# Designing a minibinder for nucleoside diphosphate kinase

How can one small protein satisfy both charged side chains and exposed greasy patches? This site on a eukaryotic nucleoside diphosphate kinase has both, so a binder must cover nonpolar surface without stranding polar groups away from water or a partner. All structures here are computed, and each effect on binding is a judgement drawn from a predicted interface, not a measurement.

Target sequence: MSNTERTFIAIKPDGVHRGLVGKIIARFEERGYKLVALKQMTASKAHLEVHYQDLKDKPFFPSLIEYMSSGPVVAMVWQGLDVVKQGRSMLGATNPLASAPGTIRGDFCIQTGRNICHGSDAVDSANREIAHWFKQEEINDYASPFINSWVYE

Starting binder, 66 residues: SREQFAFLTPDQMEEIRRAAVEDGDLVRAFDLLRDFFAEASGMDPESEQFQELALVGFAQLLRLFQ

Folding the sequences together gives this model.
Amino acid sequence: MSNTERTFIAIKPDGVHRGLVGKIIARFEERGYKLVALKQMTASKAHLEVHYQDLKDKPFFPSLIEYMSSGPVVAMVWQGLDVVKQGRSMLGATNPLASAPGTIRGDFCIQTGRNICHGSDAVDSANREIAHWFKQEEINDYASPFINSWVYE
Amino acid sequence: SREQFAFLTPDQMEEIRRAAVEDGDLVRAFDLLRDFFAEASGMDPESEQFQELALVGFAQLLRLFQ
């Protein structure tokens, strides 16, 4: 099992406008995951069209691009054991009405079109998303040896 | 636009509308759209990108029913 697994987590424009950035970051840090990259940006439509390129010919693609480009996002890379699967579990179901209490979406979201966040669905997609949103020098490989002994055996 | 929903038959559209508007069951209404969309698109309904697309589409569909 690898403590070096990474996932891409983004806070969508509605999450930024609602002032939920700090609360979402806190959930991951409290769990023991390591923040290794963070930036706020307004993503261009071209950037988002690459991010979502597998959806290019699907219904609703233009609406998805408009939504995600409508304001700033906070892009993040989190590191730790099983963080891709656990990150998605912590976010909750994509439809907030189906999200359990205790998850980020279950605690903070109501409306189906406003689910505040995104998380990678697999390790391979996480690696592609990280590389698309961050340059290598924006990702920080720093030691946390004291904290690791309290989080891992 | 209504063209985004061309993959739905009139019966499928009405089934979603009844769940959302008459029954007030938005979870079931979304599940119906997700299932019809997955069948029409051939996409994995459990993927994050599919569900984000379906969620945006559902919001558009609810506006159409108003």

The binder's third helix places Glu48 near target Arg88 and Arg105, and Glu52 near target Lys12. Its opening loop and second helix gather phenylalanines around target Pro59 and Phe60. Each variant is built on the best design so far, called the reference, and compared with it.

## S41N and L55K

Q: I need a binder at least as good as the reference. Does this variant clear that bar?

A: No, it is predicted to fall short. In the reference, binder Ser41 in helix 2 hydrogen-bonds through its backbone to target Lys58, and binder Leu55 in helix 3 rests against target Thr112 and Asn115. The variant cannot be placed reliably. A charge may suit that packing site poorly, but neither mutation is tested alone.

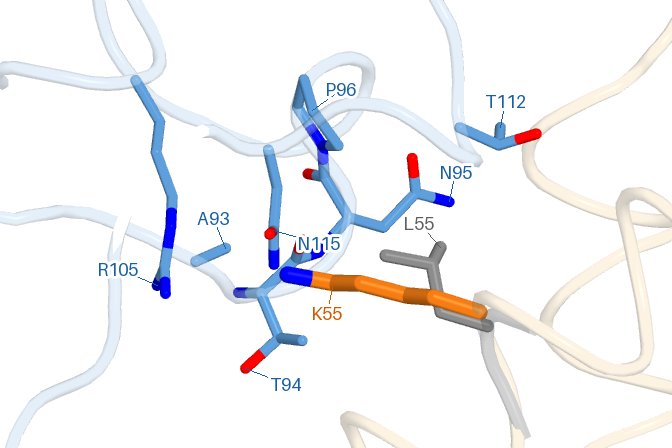
L55K overlaid on the reference pose near target Thr112 and Asn115, with the old side chain gray, the new one orange and target residues blue. The close-ups each come from a single predicted structure, whose polar contacts are dashed; a bond that most other predictions lack is treated as absent in the text.

## Q49L

Q: Does this variant outperform the reference at binding?

A: Yes, by a large predicted margin. Binder Gln49, in helix 3, hydrogen-bonds to the backbone of target His51 and touches target Tyr52 and Leu55. Leucine gives up that bond and nestles against target His51, Tyr52 and His118. These rings plausibly favor an aliphatic neighbor over an amide that is costly to take out of water. Q49L is carried forward.

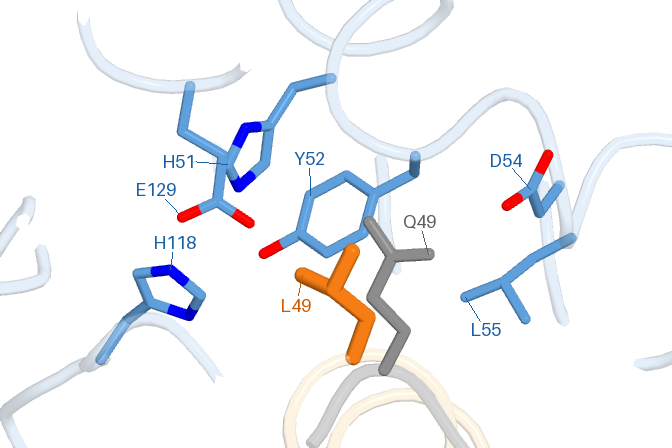
Q49L beside target His51, Tyr52 and His118.

## S47E and G57I

Q: How do these mutations affect the bound state?

A: It is predicted to be greatly destabilized. The reference's loop residue Ser47 hydrogen-bonds to target Asp121, while its Gly57, in helix 3, grazes target Phe60. No dependable pose emerges for the variant. Glutamate might repel the aspartate, or isoleucine might crowd the space glycine leaves.

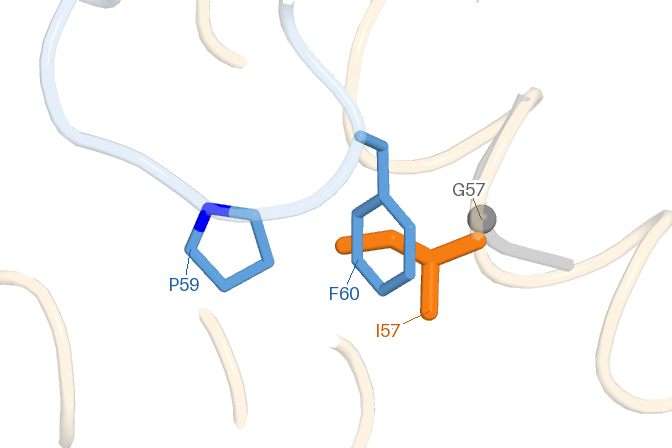
G57I overlaid on the reference pose near target Pro59 and Phe60.

## E46D and F58K

Q: Is this variant at least as good as the reference?

A: No, its predicted binding falls far short. At binder loop position 46, the backbone hydrogen bond moves from target Arg88 to Thr94. Binder Phe58 in helix 3 leans on target Thr112, whereas lysine finds no lasting partner. Helix 2 also loses its packing against target Asn95 and Leu97, suggesting that this flank loosens.

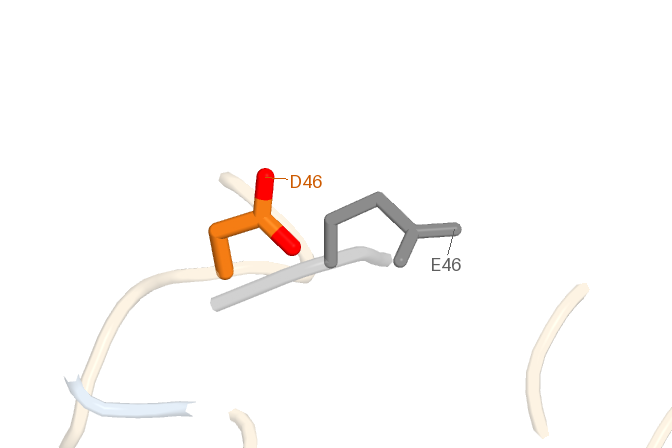
E46D, with the earlier binder overlaid on the new pose and no target residue close enough to draw.

## Q4W and E52L

Q: Does this variant bind better than the reference?

A: No, it is predicted to do far worse. Gln4, in the binder's opening loop, touches target Phe60 and hydrogen-bonds to its backbone. Binder Glu52 forms a salt bridge with target Lys12 and hydrogen-bonds to target Tyr52 and His118. Leucine cannot supply that polar network, a likely cost, although tryptophan may contribute and the variant's placement is uncertain.

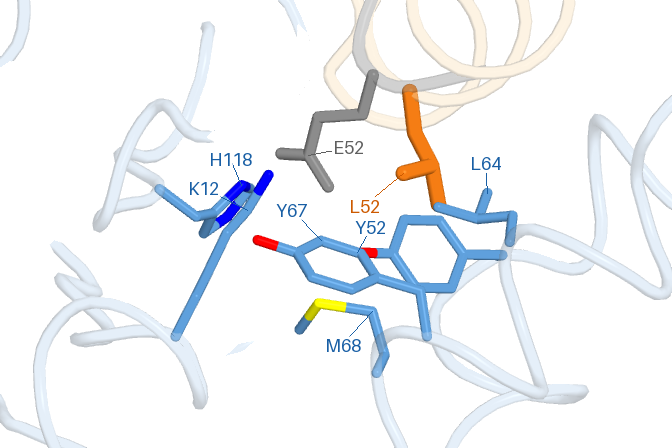
E52L overlaid on the reference pose among target Lys12, Tyr52 and His118.

## F30A and S41D

Q: What is the impact on the bound state?

A: It is essentially unaltered in the prediction. Both mutations lie in helix 2. Binder Phe30 lies against target Asn95, which alanine only brushes, and aspartate keeps serine's contact with target Lys58. The ring appears dispensable, unless the mutations offset each other. The reference stays.

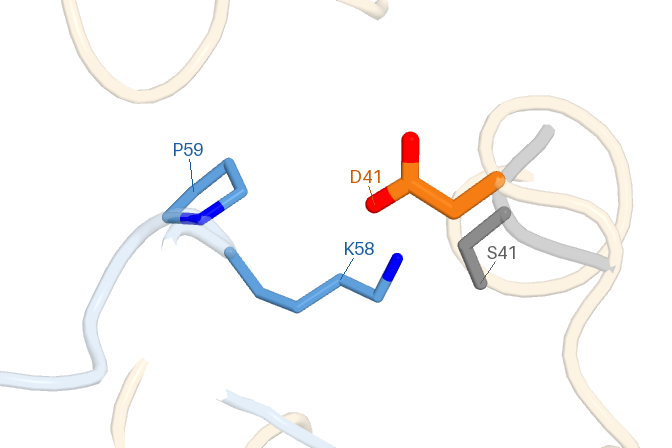
S41D next to target Lys58 and Pro59.

## V27Q and L53W

Q: Does this variant meet the standard of the reference?

A: No, it is predicted to miss by a wide margin. In helix 2, replacing Val27 keeps contact with target Ala98 but loses target Leu97. In helix 3, Leu53 fits among target Leu55, Lys58, Phe60, Phe61 and Leu64. Tryptophan hydrogen-bonds to the backbone of target Pro59 but no longer reaches target Phe61 or Leu64, so it may be too bulky to seat properly.

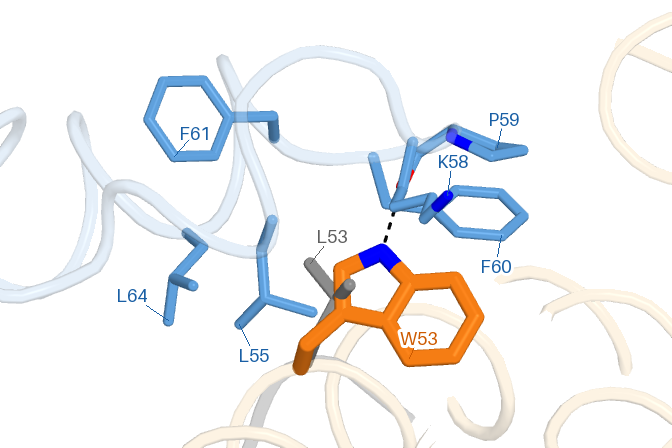
L53W with target Leu55, Pro59, Phe60, Phe61 and Leu64.

## L26Y and F37W

Q: Does this variant outperform the reference?

A: No, they are predicted to perform alike. These helix 2 positions keep their partners: target Leu97 for position 26, and target Pro59 and Phe60 for position 37. Larger aromatic groups seem to fit without adding much. Neither mutation is kept.

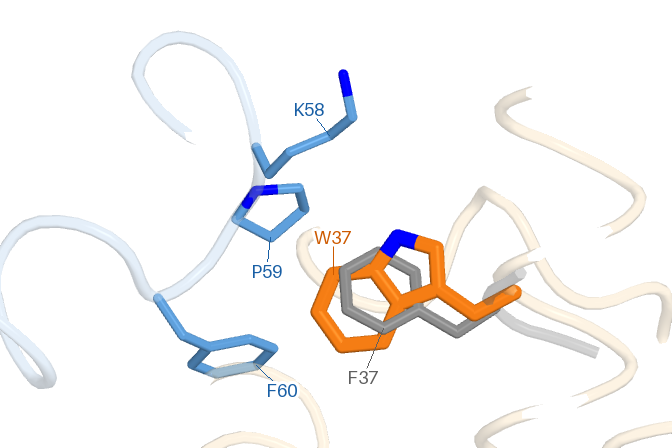
F37W beside target Lys58, Pro59 and Phe60.

## F7Y

Q: How would you characterize this mutation's effect on the bound state?

A: The modelled complex is strongly destabilized. Phe7, in the binder's opening loop, sits against target Pro59 and Phe60. Tyrosine adds only a hydroxyl, yet leaves no trustworthy pose. Burying that polar group without a partner is a plausible cause.

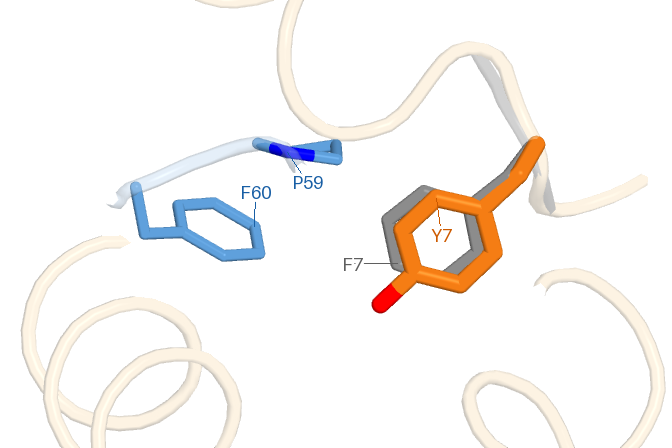
F7Y overlaid on the reference pose near target Pro59 and Phe60.

## L49K and Q60K

Q: Does this variant at least match the reference?

A: No, predicted binding is far poorer. Helix 3 gives up Leu49, which contacts target His51, Tyr52 and His118, and Gln60, which hydrogen-bonds to target Ser63. The lysines cannot be located with confidence, so contacts do not explain the loss.

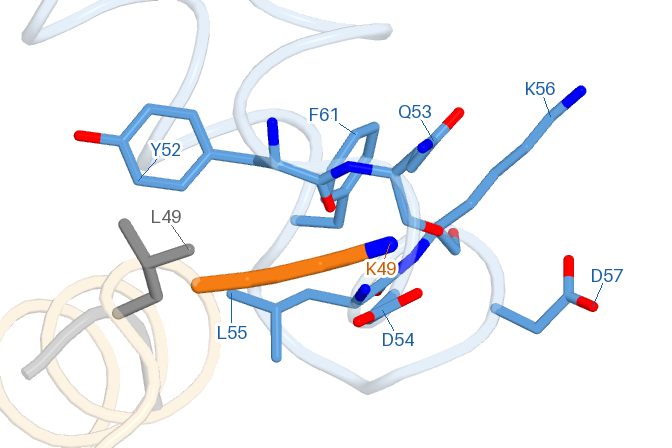
L49K overlaid on the reference pose near target Tyr52, Asp54 and Leu55.

## E52Q and V56Y

Q: Does this variant beat the reference at binding?

A: No, it is predicted to underperform badly. At binder position 52, glutamine keeps glutamate's shape but lacks the charge that pairs with target Lys12. One helical turn away, tyrosine may overfill the space Val56 occupies against target Phe60, Ser63 and Leu64. With the pose unresolved, either could be responsible.

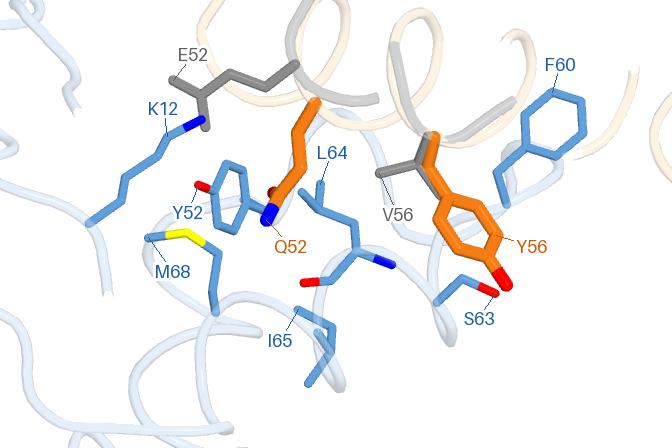
E52Q and V56Y overlaid on the reference pose near target Lys12, Tyr52, Phe60 and Leu64.

## L26E and Q60E

Q: What happens to the bound state?

A: It is predicted to be stabilized. Binder position 26 still touches target Leu97, and binder position 60 still hydrogen-bonds to target Ser63, so these contacts do not explain the gain. Added negative charge may complement the site's basic residues at a distance. Both mutations are carried forward.

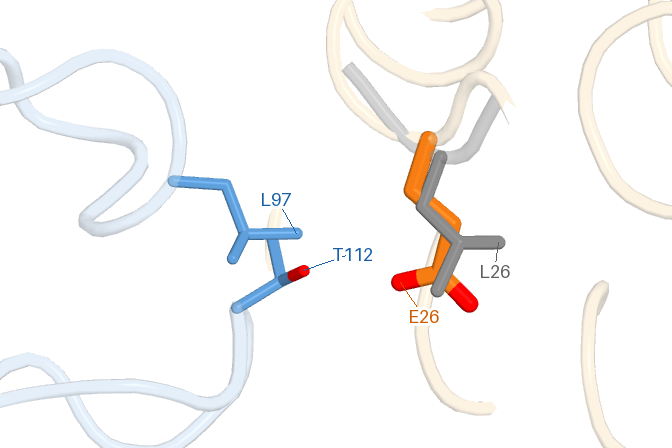
L26E near target Leu97 and Thr112.

## L49K and V56I

Q: Does this variant clear the bar set by the reference?

A: Yes, and it is predicted to surpass it. Binder Lys49 retains leucine's packing against target His51, Tyr52 and His118, adding a hydrogen bond to the His51 backbone and a salt bridge with target Glu129. Binder Ile56 keeps valine's partners with slightly more bulk. Either mutation may help, and the earlier result with L49K suggests that context matters. Both join the reference.

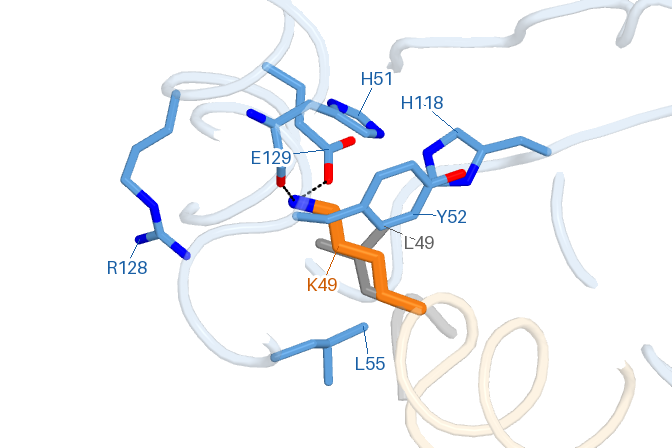
L49K among target His51, Tyr52, His118 and Glu129.

## E48H and K49Y

Q: Does this variant bind better than the reference?

A: No, it is computed to be far worse. Binder Glu48 forms a salt bridge with target Arg105 and hydrogen-bonds to target Thr94. Histidine removes its negative charge, while tyrosine removes the positive charge facing target Glu129. Losing these pairings could explain the result, but there is no reliable pose to check.

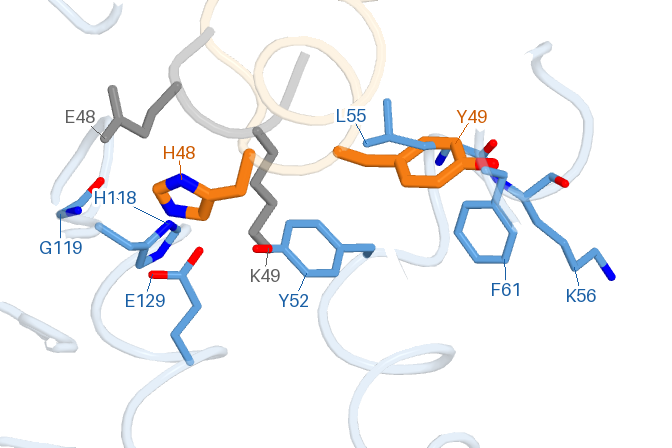
E48H and K49Y overlaid on the reference pose near target Tyr52, His118 and Glu129.

## M43Q and E60K

Q: How does the bound state respond?

A: Its predicted stability is about the same. Binder loop residue Gln43 keeps methionine's contact with target Lys58, touches target Leu55 and hydrogen-bonds to the backbone of target Asp54. Binder Lys60 preserves the bond to target Ser63 and reaches target Phe60. A negative charge here therefore seems unnecessary, and lysines at binder positions 49 and 60 can coexist. The reference stays.

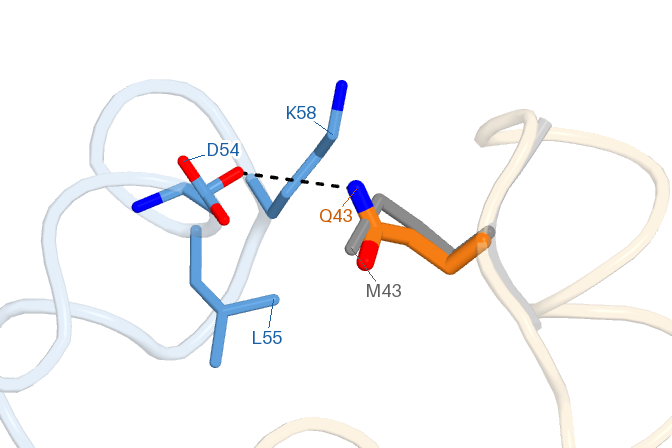
M43Q beside target Asp54, Leu55 and Lys58.

## K49Y

Q: Is this variant at least the equal of the reference?

A: No, it is predicted to fall short. Binder Tyr49 keeps lysine's packing partners and hydrogen-bonds to target Arg128 and Glu129, but loses the salt bridge and the bond to the backbone of target His51. The new bonds apparently do not compensate. The drop is smaller than with E48H included, suggesting that binder Glu48 also matters.

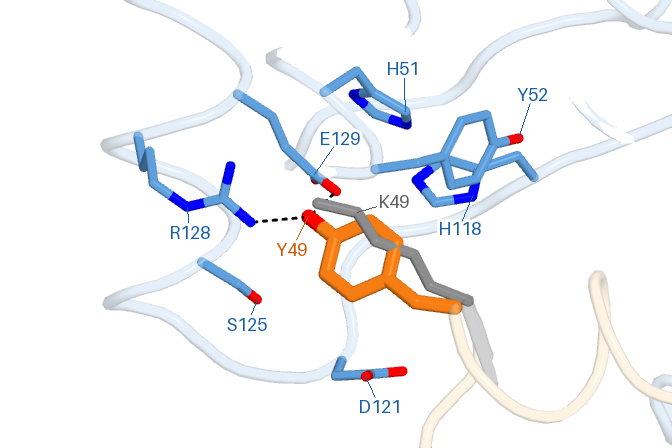
K49Y among target His51, Tyr52, Arg128 and Glu129.

## What this target wants from a binder

The best design carries L26E, Q49K, V56I and Q60E. It is predicted to bind far better than the start, with a confidently modelled interface.

Final binder: SREQFAFLTPDQMEEIRRAAVEDGDEVRAFDLLRDFFAEASGMDPESEKFQELALIGFAELLRLFQ

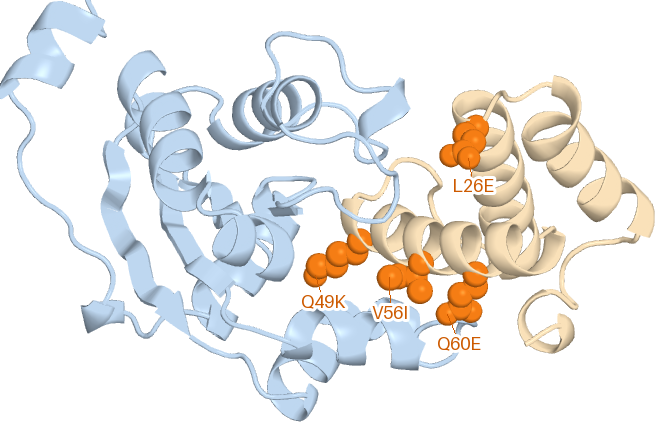
The whole final complex, with the target pale blue, the binder pale orange and side chains that differ from the start as orange spheres.

The predictions favor an interface centered on binder helix 3. Keep glutamates at 48 and 52, facing target Arg105 and Lys12, although neither was mutated alone. At binder position 49, an aliphatic chain suits the target's rings: leucine improves greatly on glutamine, and lysine, which can also reach target Glu129, does better than tyrosine.

Around target Phe60 and Leu64, the predictions favor closely fitting nonpolar groups: binder Phe7, Leu53, and isoleucine or valine at 56. Binder positions 26, 30, 37, 43 and 60 appear more tolerant.

Avoid tyrosine at binder position 7. On the less certain evidence of paired mutations, also avoid much bulkier residues at 53, 56 and 57, lysine at 55 or 58, and glutamate at 47 beside target Asp121.